The target is a bacterial protein with a polymerase nucleotidyl transferase domain: MSPPDRLKHILNEYLQGIREALGHELDSLVLYGSQARGEATDESDIDVLCIMRGPFDYGELILKTGEVSAELSLKHEVVISTAFVTRSDYESRNTPFLMNVRREAVTI

The starting binder is a nanobody: EVQLVESGGGLVKPGGSLRLSCAASGFTIDDYDDFWFRQAPGKEREFVSAIDYDGDTSYADSVKGRFTISRDNAKNSLYLQMNSLRAEDTAVYYCVTLIHDGVVFFQYWGQGTLVTVSS

Here is the predicted structure of the unmutated complex.
Amino acid sequence: MSPPDRLKHILNEYLQGIREALGHELDSLVLYGSQARGEATDESDIDVLCIMRGPFDYGELILKTGEVSAELSLKHEVVISTAFVTRSDYESRNTPFLMNVRREAVTI
Amino acid sequence: EVQLVESGGGLVKPGGSLRLSCAASGFTIDDYDDFWFRQAPGKEREFVSAIDYDGDTSYADSVKGRFTISRDNAKNSLYLQMNSLRAEDTAVYYCVTLIHDGVVFFQYWGQGTLVTVSS
Repeated sequence: MSPPDRLKHILNEYLQGIREALGHELDSLVLYGSQARGEATDESDIDVLCIMRGPFDYGELILKTGEVSAELSLKHEVVISTAFVTRSDYESRNTPFLMNVRREAVTI
Repeated sequence: EVQLVESGGGLVKPGGSLRLSCAASGFTIDDYDDFWFRQAPGKEREFVSAIDYDGDTSYADSVKGRFTISRDNAKNSLYLQMNSLRAEDTAVYYCVTLIHDGVVFFQYWGQGTLVTVSS
């Protein structure tokens, strides 16, 4: 499997797992960082932002999503880094991070 | 770059004690919420303990009174003191930090350290 096809496969598995874990709470998933920019190396993380429909409980989110991230990280020998933001904040807040993500993100 | 590295796991007899450590780099450990989770073979991950940025602690019912979470800011480390260990405490233990700016919340996991409680 070529490197771009491998990344696509990993992201599809991740999306499936996260949709099952979060259900209606998940609005969308976006890829950001070096993978989204096409600048990744073999040591690069896979950086994913979970955009949530509304307010969330962090402990519950860590529990629900951590297993998916850890399982796929072990299976594929990669690091999958997950961040969370509400849809409202993603659209409206102009933190340096969110401004950069909005420029480079690829919807999964 | 943010890293969390767990250590201190091992084989211990029931009733024994272990102290797990989690060395943090790339951020200051007491600025955020820190967690211990564990995963026994064939089971889902479960919450063990948390210490929030204000220093307030919480524990899963199964570990209350036996486990103590703490931080050492000088060593930039998170700890889990585990006393009165039982066979059901056998698991891989993970250090987790939620780094955030109040808007975006980043979940970071260590790679885990194995604790085996066996006769």

Every structure and binding outcome here is a model's prediction, and none has been measured. Residues are numbered sequentially along each chain, not by an antibody scheme.

The site includes a target helix bearing Tyr58, Ile62, Thr65 and Gly66, and a strand running from Thr82 to Val85, with Asp89, Arg93 and Phe97 nearby. The nanobody's CDR3 loop lies along that strand, making backbone hydrogen bonds, while its Phe35, Phe37 and Trp109 rest against the helix. Each trial edits the running best, and its edits carry forward only if the variant scores higher.

What does Q107E do? The binder's Gln107, in CDR3, touches target Ile62 and Phe84, hydrogen-bonds to Thr65 and pairs its backbone with Thr82. The variant is less likely to bind, by the model. It cannot be placed reliably on the target, so its contacts are unknown, though burying a charge beside hydrophobic residues may be costly.

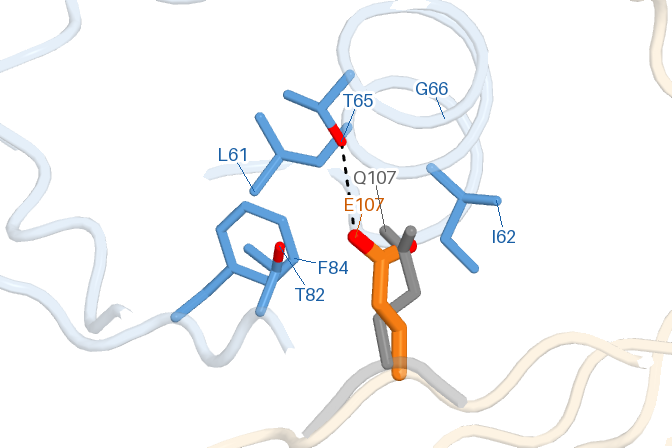
Q107E near target Ile62, Thr65 and Phe84, with the old side chain gray, the new one orange and target residues blue. The close-ups each come from a single predicted structure, whose polar contacts are dashed; only those that persist from model to model count as bonds in the text.

How about F106L, where the binder's ring lies against target Ala83 and Phe97? Predicted affinity is lower. Leucine keeps Ala83 but loses Phe97, and a few contacts along the target helix shift. The meeting of aromatic rings probably contributes something leucine cannot replace.

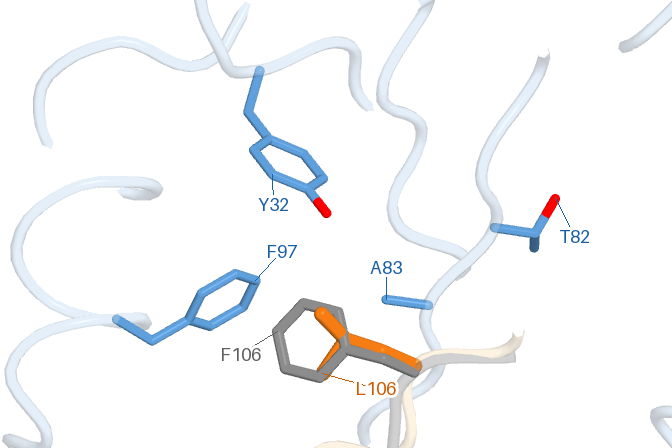
F106L beside target Ala83 and Phe97.

What comes of I29S + V103P? The binder's Ile29, in CDR1, has no lasting contact with the target, while Val103, in CDR3, meets target Asp89, Arg93 and Thr95. The pair scores above the start and becomes the running best. Ser29 also stays off the target, Pro103 trades Thr95 for target Val85, and binder Leu98 picks up target Ile62. Proline may steady the loop, but neither edit is tested alone.

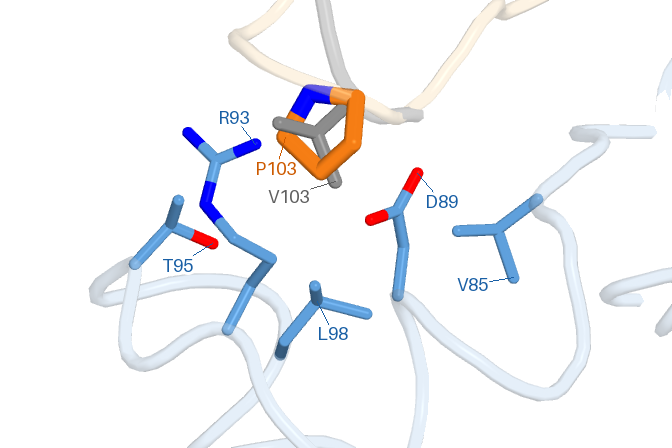
V103P among target Val85, Asp89, Arg93 and Thr95.

How does F106M + Y108Q fare? The binder's Phe106 sits against target Ala83 and Phe97, and its Tyr108 only grazes target Ser81. This variant is expected to be a weaker binder. Met106 retains Phe97 but not Ala83, Gln108 still grazes Ser81, and binder Gln107 leaves target Ile62. Like leucine, methionine seems to cover only part of the ring's footprint, although Y108Q may share the blame.

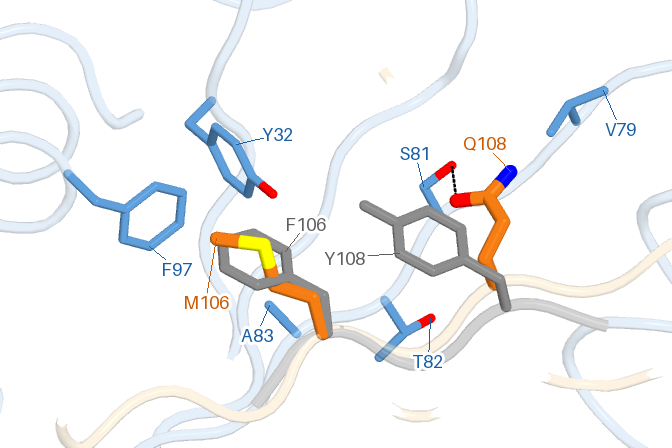
F106M + Y108Q with target Ser81, Ala83 and Phe97.

What difference does the extra carbon of V104I make? The binder's Val104, in CDR3, nestles among target Val85, Phe97 and Leu98. The variant scores below the running best. Isoleucine touches the same residues, so the contacts do not explain the drop. The space may simply fit valine more comfortably.

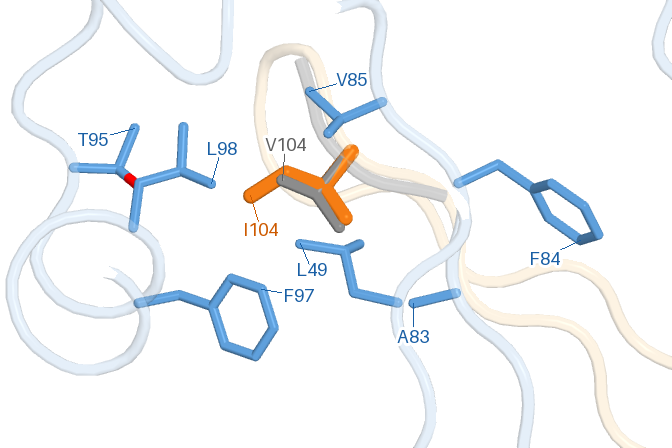
V104I among target Val85, Phe97 and Leu98.

What happens with H100L + Q107E? In the running best, CDR3's His100 leans on target Tyr58, while Gln107 touches target Ile62 and Phe84 and pairs with the Thr82 backbone. Predicted affinity is much lower. Leu100 makes no stable contact. Glu107 keeps glutamine's contacts and bonds to target Thr65, and binder Asp33 bonds to Tyr58. Lost histidine packing and a partly buried charge could both outweigh those new hydrogen bonds.

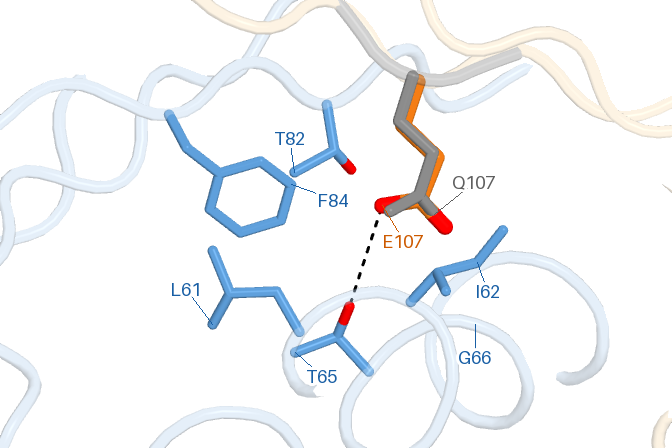
Q107E with target Ile62, Thr65, Thr82 and Phe84.

And P103N + Q107Y? The binder's Pro103 contacts target Val85, Asp89 and Arg93, and Gln107 sits between helix and strand as just described. This design is expected to be a stronger binder, and both edits carry forward. Asn103 keeps Asp89 and Arg93. Tyr107 gives up the backbone bond to target Thr82, but packs against Ile62, Gly66 and Phe84 and hydrogen-bonds to Thr65 and the Gly66 backbone. Binder Phe105 also gains packing with target Leu61 and Phe84. A ring with a polar tip plausibly suits this partly oily, partly polar groove, though the credit belongs to the pair.

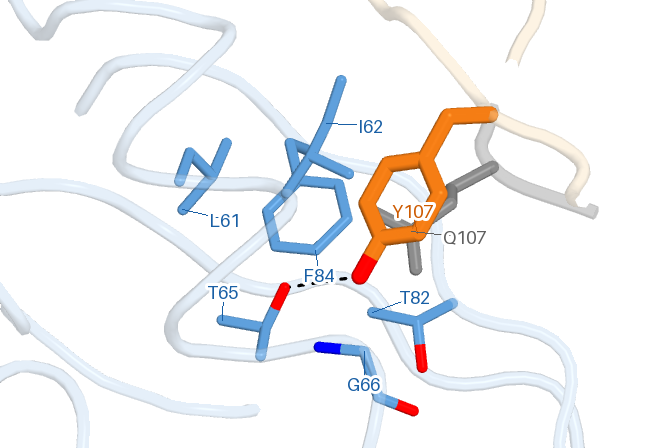
Q107Y with target Ile62, Thr65, Gly66 and Phe84.

Where does F105L + Y107W lead? The binder's Phe105, in CDR3, touches target Phe56, Tyr58, Leu61 and Phe84, while Tyr107 reaches Thr65 and Gly66 in the groove. The variant is far less likely to bind, by the model, and no dependable complex emerges. Tryptophan may be too bulky, but there are no contacts to confirm this or to separate the edits.

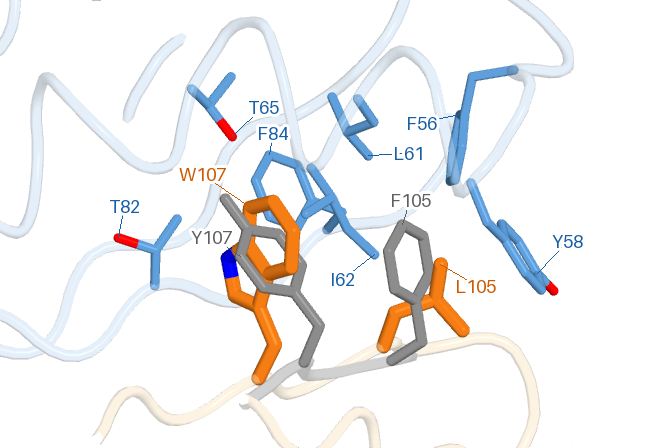
F105L + Y107W near target Phe56, Tyr58, Ile62 and Phe84.

What if Y107K puts a flexible, charged chain where the binder's ring meets target Ile62, Thr65, Gly66 and Phe84? It scores far below the running best. Lysine keeps Ile62, Phe84 and the Thr65 bond, and restores backbone pairing with target Thr82. However, it loses Gly66, and binder Phe105 loses target Leu61. The missing ring and the cost of shielding a charge from water probably both matter.

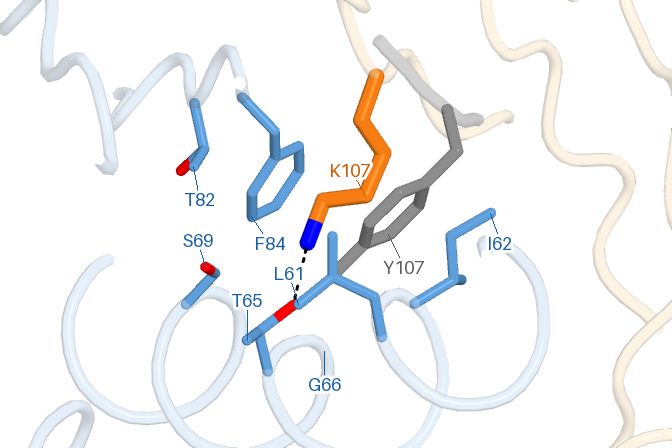
Y107K beside target Ile62, Thr65, Gly66 and Thr82.

What is the effect of F105V? The binder's Phe105 rests on target Phe56, Tyr58, Leu61 and Phe84, and pairs with the Phe84 backbone. Predicted affinity is higher, making this the running best. Val105 keeps everything except Leu61, which binder Tyr107 now touches. Valine's branched side chain favors an extended backbone, which may suit the strand pairing, and its smaller size may let the tyrosine settle in.

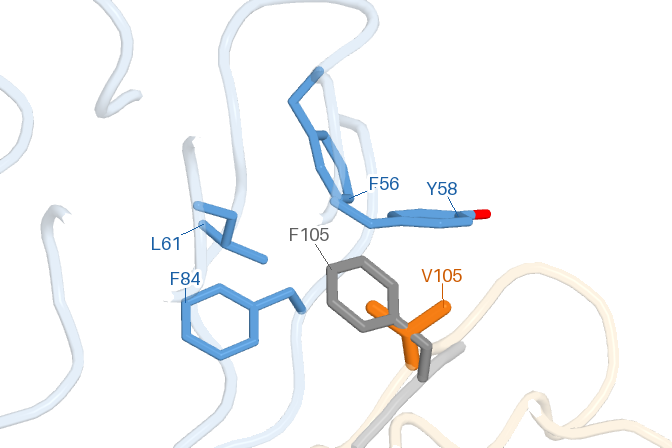
F105V with target Phe56, Tyr58, Leu61 and Phe84.

How does N103R + V104M compare? The binder's Asn103 now hydrogen-bonds to target Asp89 and touches Arg93, while Val104 meets target Val85, Phe97 and Leu98. The pair is far inferior by the score. Arg103 forms a salt bridge with Asp89 but sits near the positive Arg93. Met104 additionally reaches target Leu49, and binder Tyr107 loses target Leu61. Charge repulsion, crowding or both may outweigh the gains.

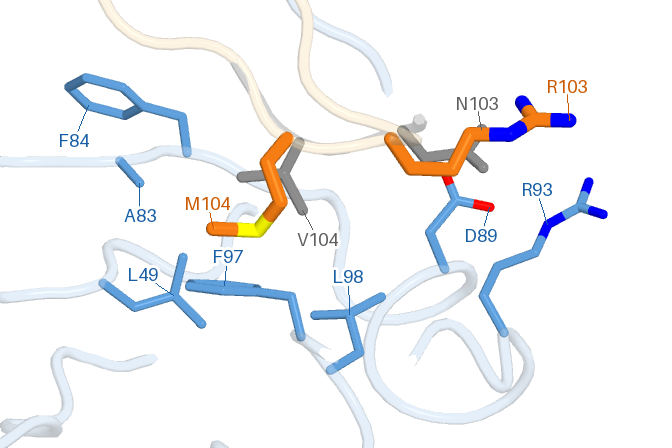
N103R + V104M near target Leu49, Asp89, Arg93 and Phe97.

What about D33P + L98H? The binder's Asp33, in CDR1, just brushes target Tyr58, and its Leu98, in CDR3, lies against target Tyr58 and Ile62. The variant is expected to be a much weaker binder. Its position on the target is too uncertain to read contacts from. Proline could distort CDR1, or polar histidine could spoil a hydrophobic patch.

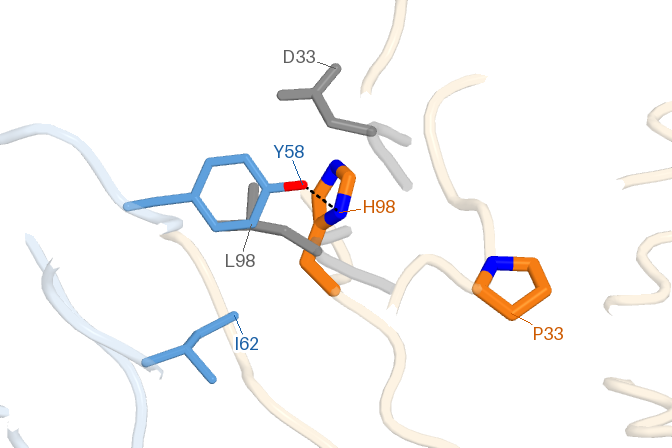
D33P + L98H beside target Tyr58 and Ile62.

What does V104Y change, placing a ring where the binder's valine meets target Val85, Phe97 and Leu98? Predicted affinity is lower. Tyrosine exchanges target Leu98 for Ala83. Binder Phe35 gains target Tyr58, but Asn103 loses its bond to target Asp89, and Phe106 and Tyr107 lose target Phe97 and Leu61, respectively. The bulk appears to unsettle neighbors along the loop.

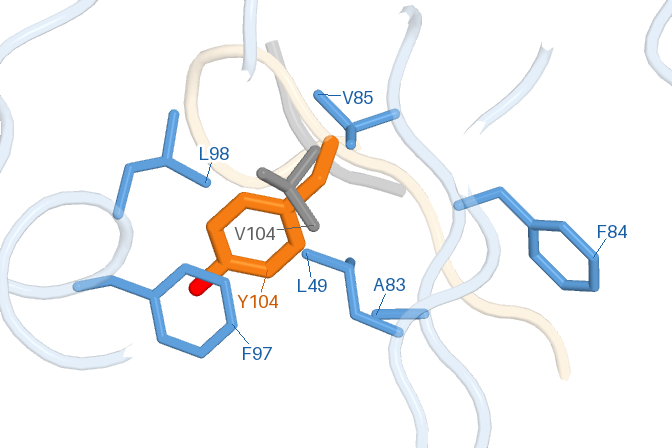
V104Y among target Ala83, Val85, Phe97 and Leu98.

How does Y107V turn out? The binder's Tyr107 spans target Leu61, Ile62, Gly66 and Phe84, with hydrogen bonds to Thr65 and Gly66. The variant scores far below the running best. Valine manages only Phe84 and a backbone bond to target Thr82, while binder Asn103 and Val105 lose packing with target Arg93 and Phe84, respectively. It seems too short to reach the helix.

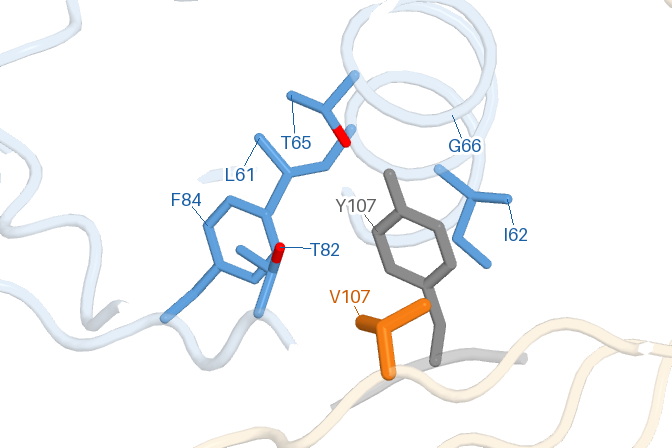
Y107V with target Ile62, Thr65, Thr82 and Phe84.

And V104L, another hydrophobic option where the binder's valine faces target Val85, Phe97 and Leu98? It is inferior by the score. Despite being longer, leucine loses target Leu98. As with tyrosine, binder Phe106 slips off Phe97 while Phe35 gains target Tyr58. This again suggests a space with little room to spare.

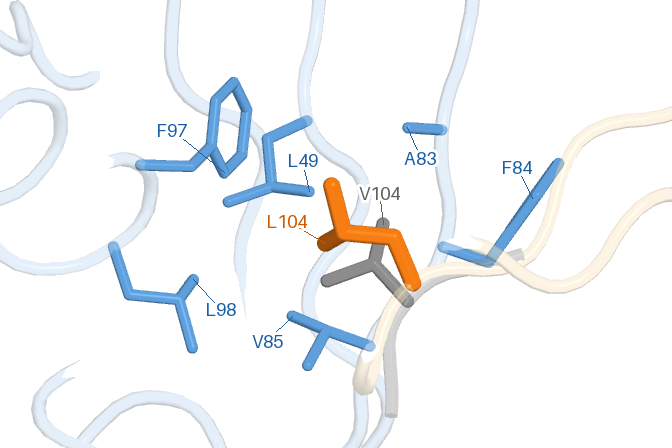
V104L near target Val85, Phe97 and Leu98.

What follows from L98I + Y107F? The binder's Leu98 contacts target Tyr58 and Ile62, and Tyr107 fills the groove while bonding to target Thr65 and Gly66. Predicted affinity is much lower. Ile98 keeps the same partners. Phe107 still touches target Leu61, Ile62 and Phe84 and pairs with the Thr82 backbone, but loses Thr65 and Gly66. That points to the missing hydroxyl, although an effect of L98I cannot be excluded.

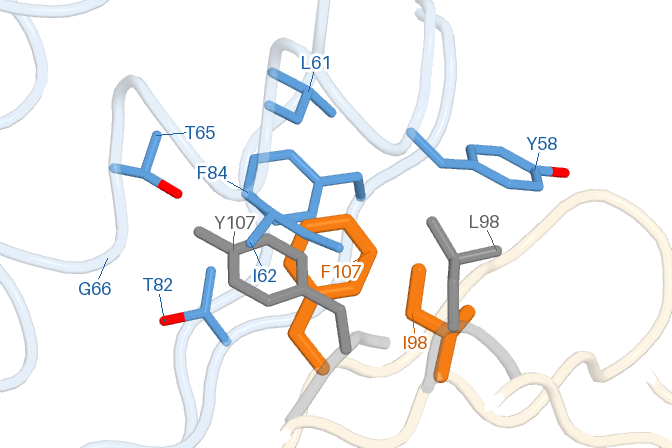
L98I + Y107F with target Tyr58, Ile62, Thr65 and Gly66.

What does V96Y do at the base of CDR3, where the binder's valine touches target Ile62? The variant is much less likely to bind, by the model. Tyr96 keeps Ile62, and new hydrogen bonds join binder Gln39, His100 and Tyr107 to target Glu67, Tyr58 and Thr82, respectively. Yet Tyr107 loses target Leu61 and Ile62, and binder Val105 loses its packing with target Phe84. The large ring probably disturbs a hydrophobic fit worth more than the added bonds.

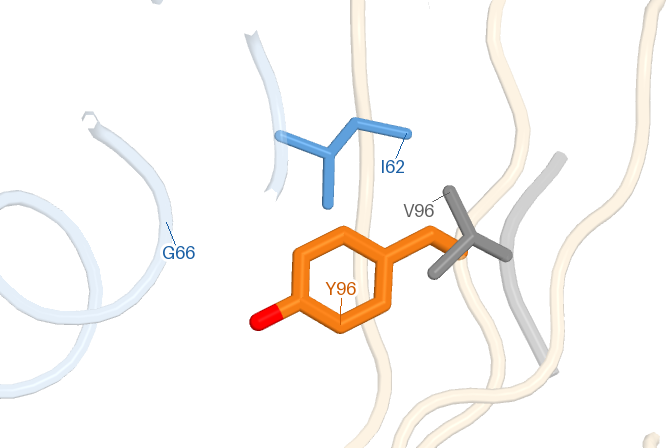
V96Y beside target Ile62 and Gly66.

The overall best design scores far above the start, differing from it by I29S + V103N + F105V + Q107Y: EVQLVESGGGLVKPGGSLRLSCAASGFTSDDYDDFWFRQAPGKEREFVSAIDYDGDTSYADSVKGRFTISRDNAKNSLYLQMNSLRAEDTAVYYCVTLIHDGNVVFYYWGQGTLVTVSS

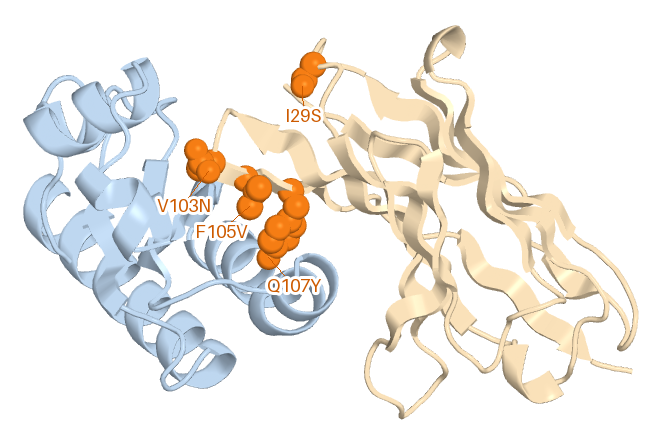
The final complex, with the target pale blue, the binder pale orange and side chains that differ from the start as orange spheres.

The predictions favor a CDR3 that follows the target's strand while reaching across to its helix. At binder position 107 they prefer tyrosine, whose ring meets target Leu61, Ile62 and Phe84 and whose hydroxyl can bond to Thr65 and Gly66. They prefer compact valines at 104, against target Val85, Phe97 and Leu98, and at 105, where the backbone pairs with target Phe84. Phenylalanine suits 106, spanning target Ala83 and Phe97.

Around this core, the binder's Phe35, Phe37, Val96, Leu98 and Trp109 give target Ile62 a hydrophobic surround, and His100 rests on target Tyr58. Neutral, polar Asn103 seems to suit the opposite charges of target Asp89 and Arg93, though its contribution, like that of binder Ser29, is never isolated.

The predictions argue against charged or short side chains at binder position 107, anything larger than valine at 104, a bulky ring at 96 and loss of the ring at 106. On this target, they favor a close fit along the loop over extra contacts that come at its expense.